A protein surface that mixes hydrocarbon with polar groups poses a chemical problem: a binder must bury the nonpolar patches without stranding hydrogen-bonding groups that were well solvated in water. The site considered here, on an AlpA family phage regulatory protein from Pseudomonadota, is such a surface. It is mostly helical, with alanines and leucines lying among glutamate, lysine and glutamine.

The target sequence, which may be one domain of the protein, is: MVSPLLRRPKVQSASGLSRSTLYLRISQGLWTKPVSLGGRSVAWPESEIMALNAARIAGLPNDEVRLLVKQLEAARSQIAKGVSSNEKAKL

The binder is a nanobody (VHH), and its starting sequence is: QVQLVESGGGLVQPGGSLRLSCAASGFTFSNYAMNWYRQVPGQGLEWVTSILPSGYTIYADSVKGRFTVSRDNPKSTVSLQMNSLKPEDTGVYYCMAVGSGPNGEEHWGQGTQVTVSS

This is the structural model for those sequences.
């Protein structure tokens, strides 16, 4: 199941964040960086938005939110494990 | 030196249950957030659940209410109880650890196969 990619306006609507607050949170490590769609277009996986919303609703301290952000971004960096999202022999 | 070893995978019927374990060594386990990811056939790597050092848990919508993550800091283990399993849960399940701080390191296990089939 592939998570939908949401553009910034949908992320703002889903999170309740202003544009400036969203990018401030990104700079502080409190929100994941967008993925490129090519050119100047960016988006976020919906699953990440839901996880970050849940963490805020639960009142997690910023240090734990930063941990969550690192975990969510690590999933995107699958090449570092040597078992990329490309077709694998071991299924 | 750092090692994460998953276990408990196998073949199970739809509606069945499995419990996965991940044994950690070579780092201060209680300072790390622990995660489960899965590689579903024909799809990329999918985040399943996280459990933070405080014990706070977060689940993907597709597994909420069916899966329960827990950690045992003295034993340096994290577990994933998987109930009401579906064929869509089939995949290789990976344990992943990430530390806090600006240089947070990530460590991945080798994975354990879960197959849900009649």
């Amino acid at each position: 199941m592939v998570s939908p990619l949401l553009r910034r306006p949908k992320v703002q609507s889903a999170s309740g964040l202003s544009r400036s607050t969203l990018y401030l949170r990104i700079s502080q490590g409190l929100w994941t960086k967008p993925v490129s769609l090519g050119g100047r277009s960016v988006a976020w996986p919906e699953s990440e938005i839901m996880a970050l919303n849940a963490a805020r609703i639960a009142g997690l301290p910023n240090d734990e939110v930063r941990l969550l952000v690192k975990q969510l971004e690590a999933a995107r960096s699958q090449i570092a494990k040597g078992v990329s999202s490309n077709e694998k022999a071991k299924l | 030196q750092v090692q994460l070893v998953e276990s408990g995978g196998g073949l199970v019927q739809p509606g069945g249950s499995l419990r996965l374990s991940c044994a950690a060594s070579g780092f201060t386990f209680s300072n790390y957030a622990m995660n489960w990811y899965r590689q579903v056939p024909g799809q990329g790597l999918e985040w399943v659940t996280s459990i933070l050092p405080s014990g706070y848990t977060i689940y993907a919508d597709s597994v909420k209410g069916r899966f329960t993550v827990s950690r045992d800091n003295p034993k340096s283990t994290v577990s994933l109880q998987m109930n009401s399993l579906k064929p869509e849960d089939t995949g290789v399940y990976y344990c992943m650890a990430v530390g806090s701080g600006p240089n947070g390191e990530e460590h991945w296990g080798q994975g354990t196969q879960v197959t849900v089939s009649s």

All structures here are computed models of the complex, and all binding outcomes are predictions drawn from them, not measurements. Residues are numbered sequentially along each chain, without an antibody numbering scheme. Every mutation is made in the binder, and each mutant is compared with its parent, the best design so far. The starting design has no reliably modelled position on the target.

## Mutant 1: P53F and Y56V

The first mutant combines P53F and Y56V in CDR2, and it is predicted to bind worse. A bulky aromatic replaces a rigid proline, while a short branched chain replaces tyrosine. Neither parent nor mutant docks convincingly, so contacts cannot explain the difference or apportion it between the mutations. The starting design remains the parent.

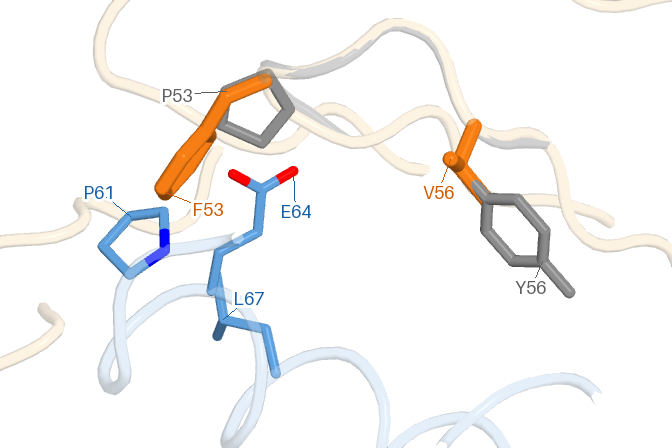
P53F and Y56V near target P61, E64 and L67, with the old binder laid onto the new pose; old side chains are gray, new ones orange and target residues blue. Each close-up shows one of several predicted models, with close polar atoms joined by dashes; the discussion ignores those that don't recur across predictions.

## Mutant 2: Y56F

With Y56F alone, the modelled interface improves. A well-defined pose appears, in which binder F56 rests against target A54, A55, A58, L60 and L68. These side chains are pure hydrocarbon, and the small alanines leave room for a ring. Tyrosine's hydroxyl would probably lose its water here without finding a good partner. The mutant becomes the parent.

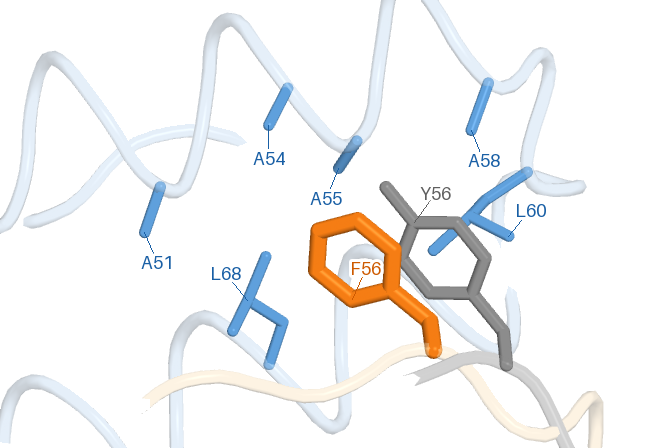
Y56F with target A51, A54, A55, A58, L60 and L68.

## Mutant 3: P53I

P53I is computed to be unfavorable. In the parent, this CDR2 proline lies against target E64 and L67; with isoleucine, the pose becomes uncertain. Both residues are nonpolar, so proline's compact shape or its restraint of the loop backbone may be what matters. P53 is retained.

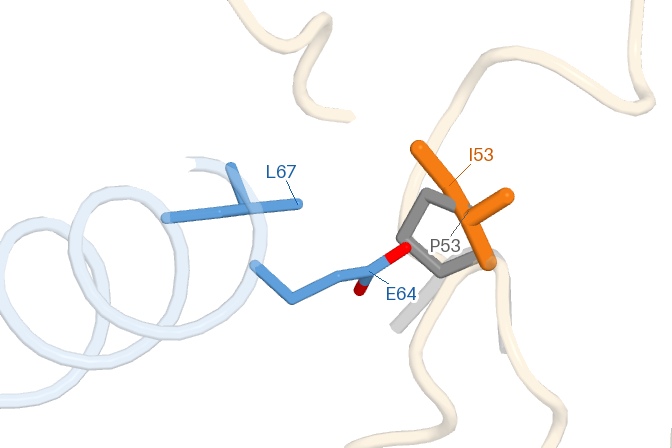
P53I with target E64 and L67.

## Mutant 4: S54N

The S54N mutant is predicted to bind much worse. Binder S54, in CDR2, hydrogen-bonds to target E64 through both side-chain and backbone interactions, whereas the mutant has no dependable pose. Asparagine can also donate hydrogen bonds, but its longer side chain probably cannot reproduce serine's close approach to the glutamate. The serine stays.

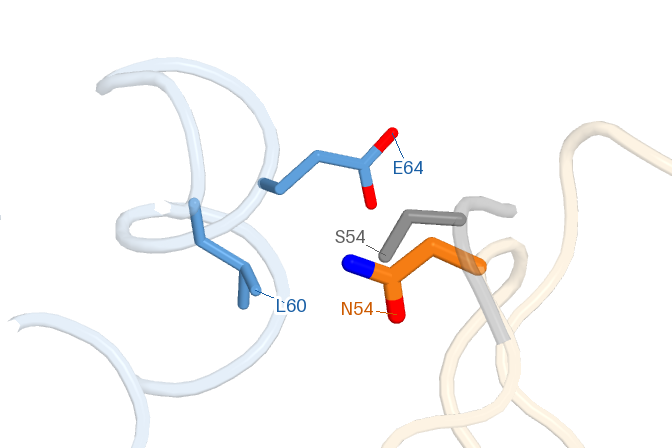
S54N with target L60 and E64.

## Mutant 5: P53D

On introducing P53D, the modelled interface deteriorates sharply. The proline's contacts with target E64 and L67 give way to an uncertain placement of the binder. Aspartate would put a negative charge beside a glutamate and a leucine, a poor match for either. Since uncharged isoleucine is also unfavorable, charge probably compounds the loss of proline's shape. The parent is unchanged.

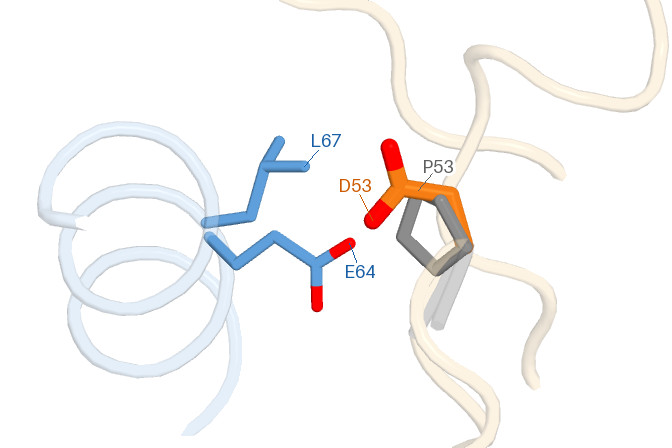
P53D, laid onto the parent's pose, with target E64 and L67.

## Mutant 6: S50Y

S50Y, also in CDR2, is computed to be strongly favorable. The serine hydrogen-bonds to target Q71, while the tyrosine lies against L68, Q71 and L72. Covering that largely nonpolar stretch of helix appears to be worth more than the small polar contact.

The binder also shifts. Its V98 gains contact with target K70, while its W47, L52 and I58 lose contact with target A75, E64 and L68, respectively. The gain may therefore reflect the new seating as well as the ring itself. Y50 joins F56 in the parent.

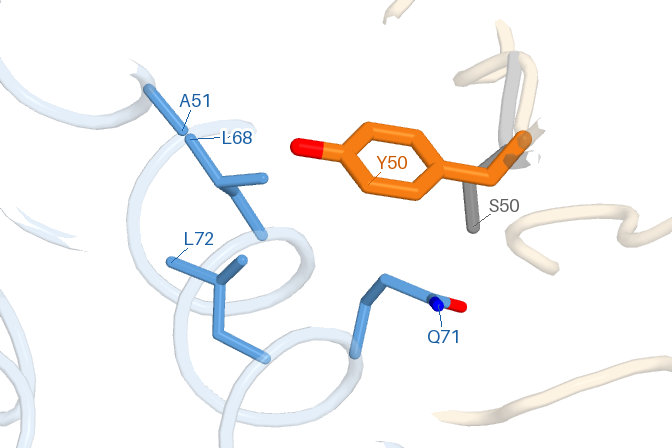
S50Y with target A51, L68, Q71 and L72.

## Mutant 7: V98Y and S100L

Together, the CDR3 mutations V98Y and S100L are predicted to bind far worse. In the parent, V98 sits against target K70, Q71 and A74, and S100 only grazes L67 and K70. The mutant cannot be placed with confidence. Both replacements add bulk and could crowd the helix, but their effects cannot be separated. Neither is kept.

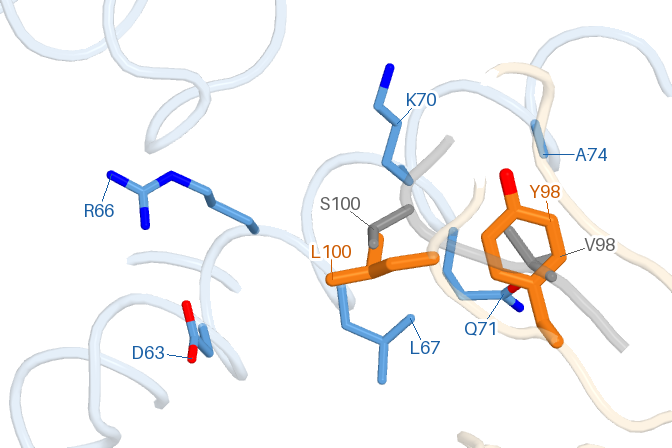
V98Y and S100L with target D63, R66, L67, K70, Q71 and A74.

## Mutant 8: F56G

F56G makes the modelled interface deteriorate severely. The parent's ring covers target A54, A55, A58 and L60, and without it no reliable pose is found. Glycine offers no side chain to bury and also makes the loop more flexible, so both effects may contribute. F56 remains.

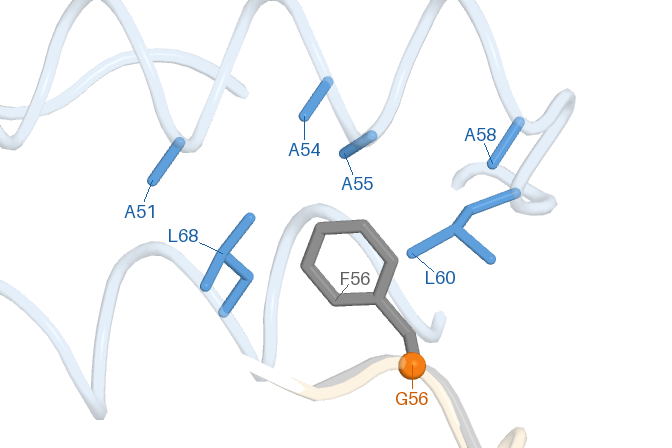
F56G, laid onto the parent's pose, with target A51, A54, A55, A58, L60 and L68.

## Mutant 9: F56S

A serine at the same position, F56S, is computed to be highly unfavorable. Again the ring's packing against the target's alanines and L60 disappears, along with a defined pose. Serine is less flexible than glycine, which points to lost nonpolar surface as the shared cause. The parent keeps its phenylalanine.

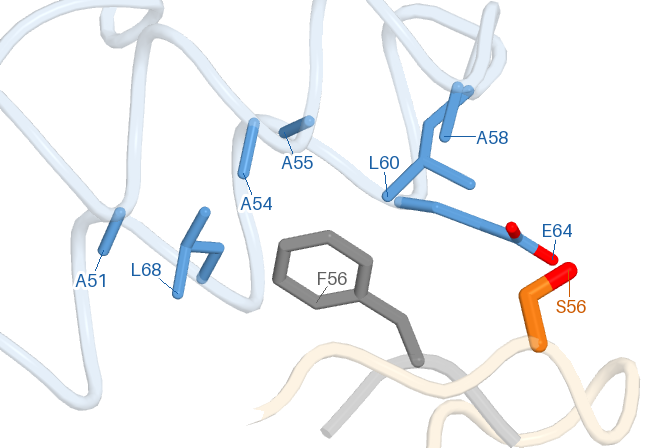
F56S with target A51, A54, A55, A58, L60, E64 and L68.

## Mutant 10: L52H

With L52H in CDR2, the binder is predicted to bind much worse. L52 meets target L68 in a leucine-to-leucine contact, and the histidine mutant has no settled pose. A flat, polar imidazole probably matches this spot poorly in both shape and chemistry. The mutation is discarded.

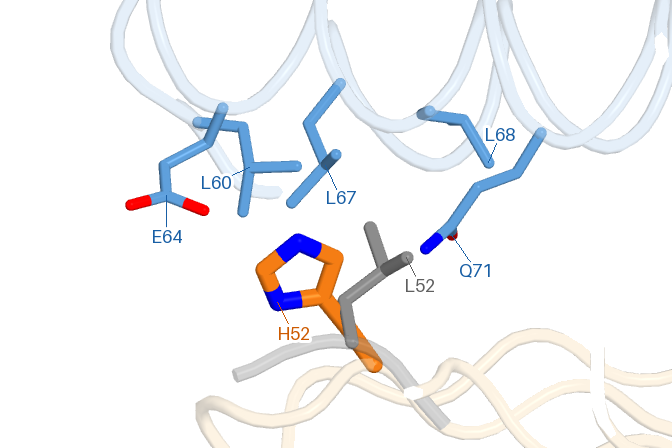
L52H with target L60, E64, L67, L68 and Q71.

## Mutant 11: A33Y and S100Y

When A33Y in CDR1 is paired with S100Y in CDR3, the modelled interface deteriorates greatly. Binder A33 lies against target L67, and S100 is at the edge of contact with L67 and K70. The double mutant loses a credible pose. Tyrosine may be too large at either position or at both, and the parent stands.

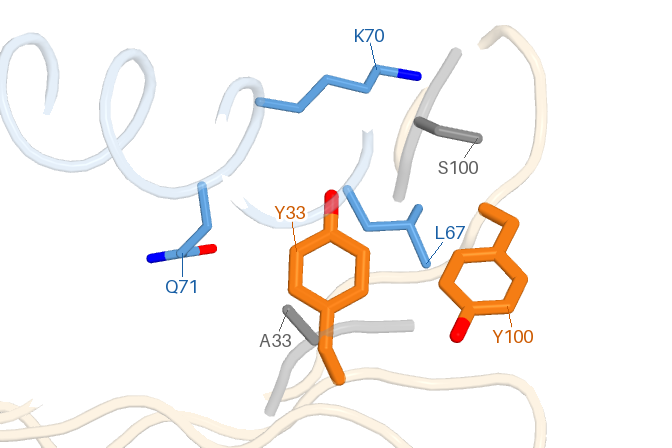
A33Y and S100Y with target L67, K70 and Q71.

## Mutant 12: Y32H and Y50I

The combination of Y32H and Y50I is predicted to bind about as well as the parent. Binder position 32, in CDR1, only brushes target L67 with either side chain. I50 keeps contact with target Q71 but lacks tyrosine's reach to L68 and L72.

Elsewhere, binder N35 gains packing against Q71, framework Y37 gains a hydrogen bond to it, and L52 trades target L68 for E64. These adjustments may offset the lost ring, suggesting that position 50 need not be aromatic. With no clear gain, neither mutation is carried forward.

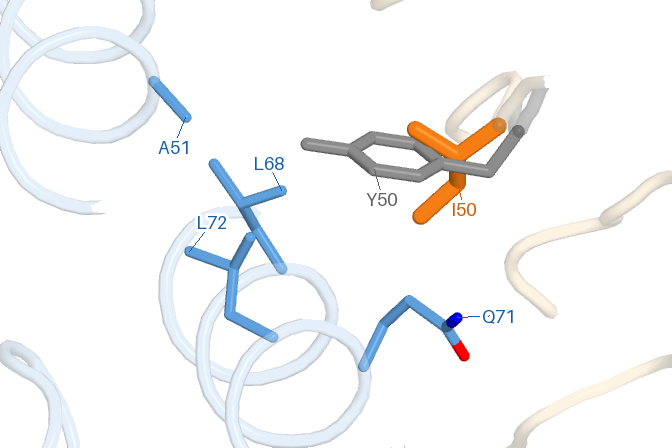
Y50I with target A51, L68, Q71 and L72.

## Mutant 13: L52F

L52F is computed to be strongly unfavorable. The phenylalanine keeps the leucine's contact with target L68 and also reaches L60 and E64, but the pose moves. Binder A33 leaves target L67, binder Y50 leaves L68, and binder N35 loses its hydrogen bond to Q71. Extra contact at one position thus seems to come at the neighbors' expense. Taken with L52H, this suggests that a ring fits less well than leucine, which is retained.

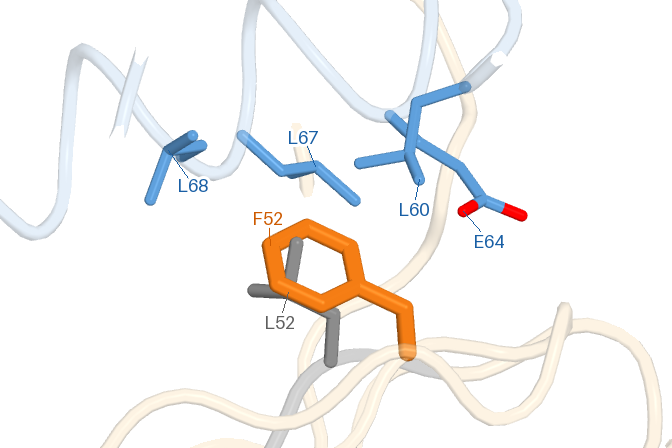
L52F with target L60, E64, L67 and L68.

## Mutant 14: Y50F and E106L

With Y50F in CDR2 and E106L in CDR3, the modelled interface improves. F50 still packs against target L68 and Q71, though no longer against L72. L106 gives up the glutamate's hydrogen bond to target Q78 and only skims A74 and Q78, while binder I58 gains contact with target A51.

Removing a hydroxyl or a charge could lower the cost of shedding water, but the contacts offer no clear explanation, and neither mutation is tested alone. Both pass into the new parent.

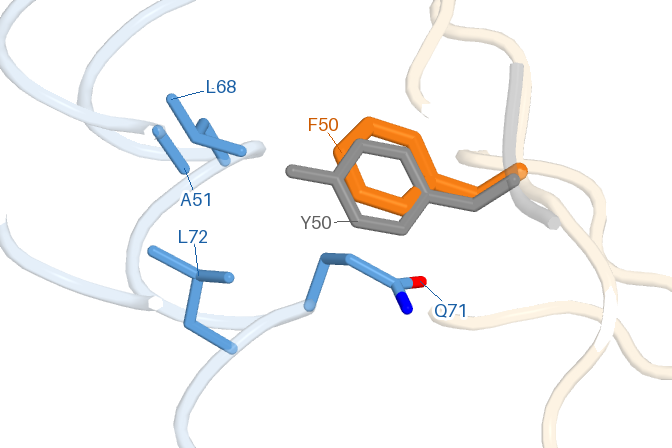
Y50F with target A51, L68, Q71 and L72.

## Mutant 15: V98I

The conservative mutation V98I is predicted to bind worse. Valine contacts target K70, Q71 and A74, whereas isoleucine keeps K70 and Q71 but misses A74. A larger side chain need not cover more of the target, and this space seems to suit the smaller one. That reading is also consistent with the mutant containing V98Y. V98 stays.

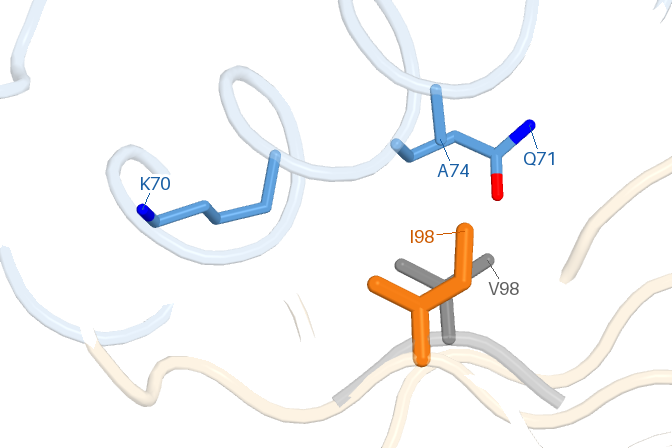
V98I with target K70, Q71 and A74.

## Mutant 16: A33W

For A33W, the computed effect is large and unfavorable. The alanine's methyl group already touches target L67, and with tryptophan the binder has no trustworthy pose. There is probably too little room for an indole, and similar crowding could apply to the earlier mutant containing A33Y. The parent keeps A33.

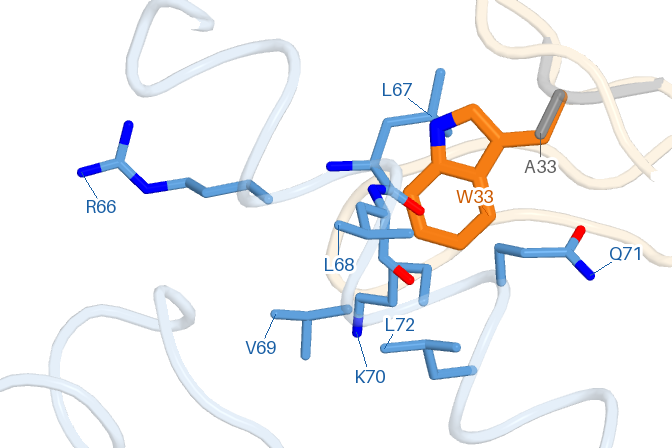
A33W, laid onto the parent's pose, with the target helix from R66 to L72.

## Mutant 17: N35F and F56G

A mutant carrying N35F in CDR1 and F56G in CDR2 is predicted to bind far worse. In the parent, N35 hydrogen-bonds to target Q71, and F56 covers A54, A55, A58 and L60. Neither new side chain can reproduce those interactions, and the pose is unresolved. Because F56G alone is very unfavorable in an earlier parent, little can be concluded about N35F. Both mutations are dropped.

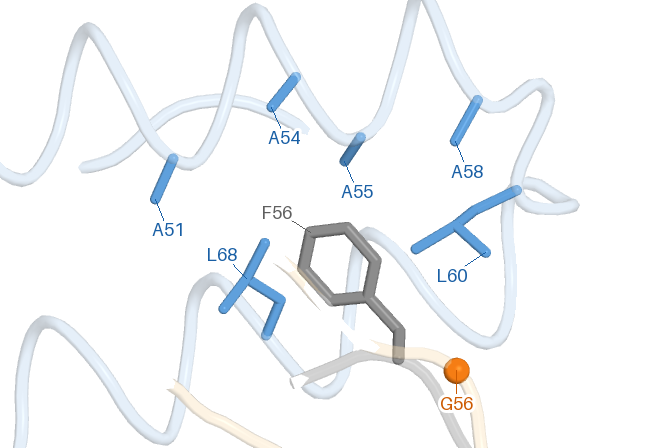
F56G with target A51, A54, A55, A58, L60 and L68.

## Mutant 18: S100P

S100P leaves the modelled interface essentially unchanged. Proline, like serine, makes only glancing contact with target L67 and K70. This CDR3 position apparently tolerates a compact replacement without profiting from it, and the parent is retained.

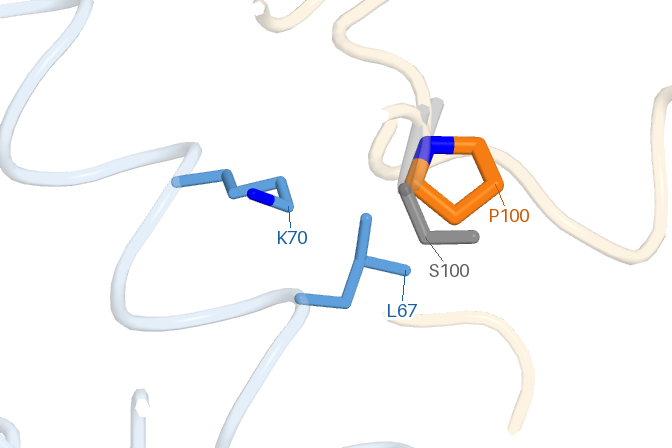
S100P with target L67 and K70.

## What the target asks of a binder

The best design is mutant 14, which differs from the start by S50F, Y56F and E106L. It has a confidently modelled interface and is predicted to bind far better than the starting design.

Its sequence is: QVQLVESGGGLVQPGGSLRLSCAASGFTFSNYAMNWYRQVPGQGLEWVTFILPSGFTIYADSVKGRFTVSRDNPKSTVSLQMNSLKPEDTGVYYCMAVGSGPNGELHWGQGTQVTVSS

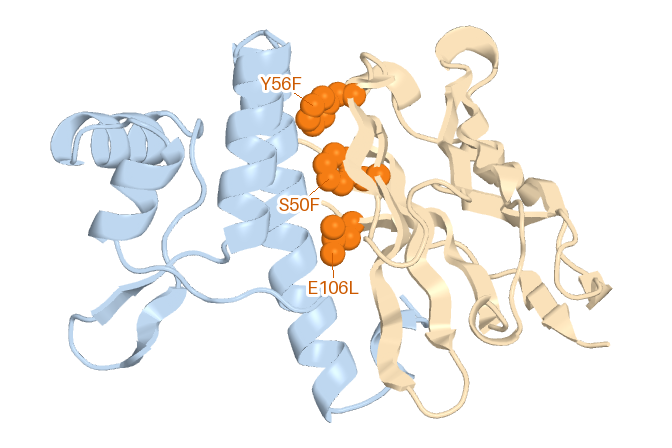
The whole final complex, with the target pale blue, the binder pale orange and the side chains that differ from the start shown as orange spheres.

The predictions favor a nonpolar CDR2 surface. Binder position 56 is best served by phenylalanine over target A54, A55, A58 and L60, with binder I58 nearby against A51. Position 50 favors a sizeable hydrophobic side chain against target L68 and Q71: tyrosine is computed to be much better than serine, and phenylalanine and isoleucine are each accommodated alongside a second mutation.

Around these positions, the models favor close fit over bulk. They prefer binder L52 against target L67 and L68, P53 against E64 and L67, A33 against L67, and V98 against K70, Q71 and A74.

The target's polar groups also have partners. Binder S54 hydrogen-bonds to target E64, and N35 to Q71. Binder G101 and P102 make backbone hydrogen bonds with target K70, while framework Y37 and W108 pack against Q78. Among these binder residues, only S54 is tested in isolation, and serine is strongly preferred to asparagine.

The predictions argue against a hydroxyl or a tiny residue at binder position 56, replacing the proline at 53, rings at 52, and larger side chains at 33, 54 or 98. They favor covering the target's alanine and leucine patches with hydrocarbon while preserving the compact residues and hydrogen bonds around them.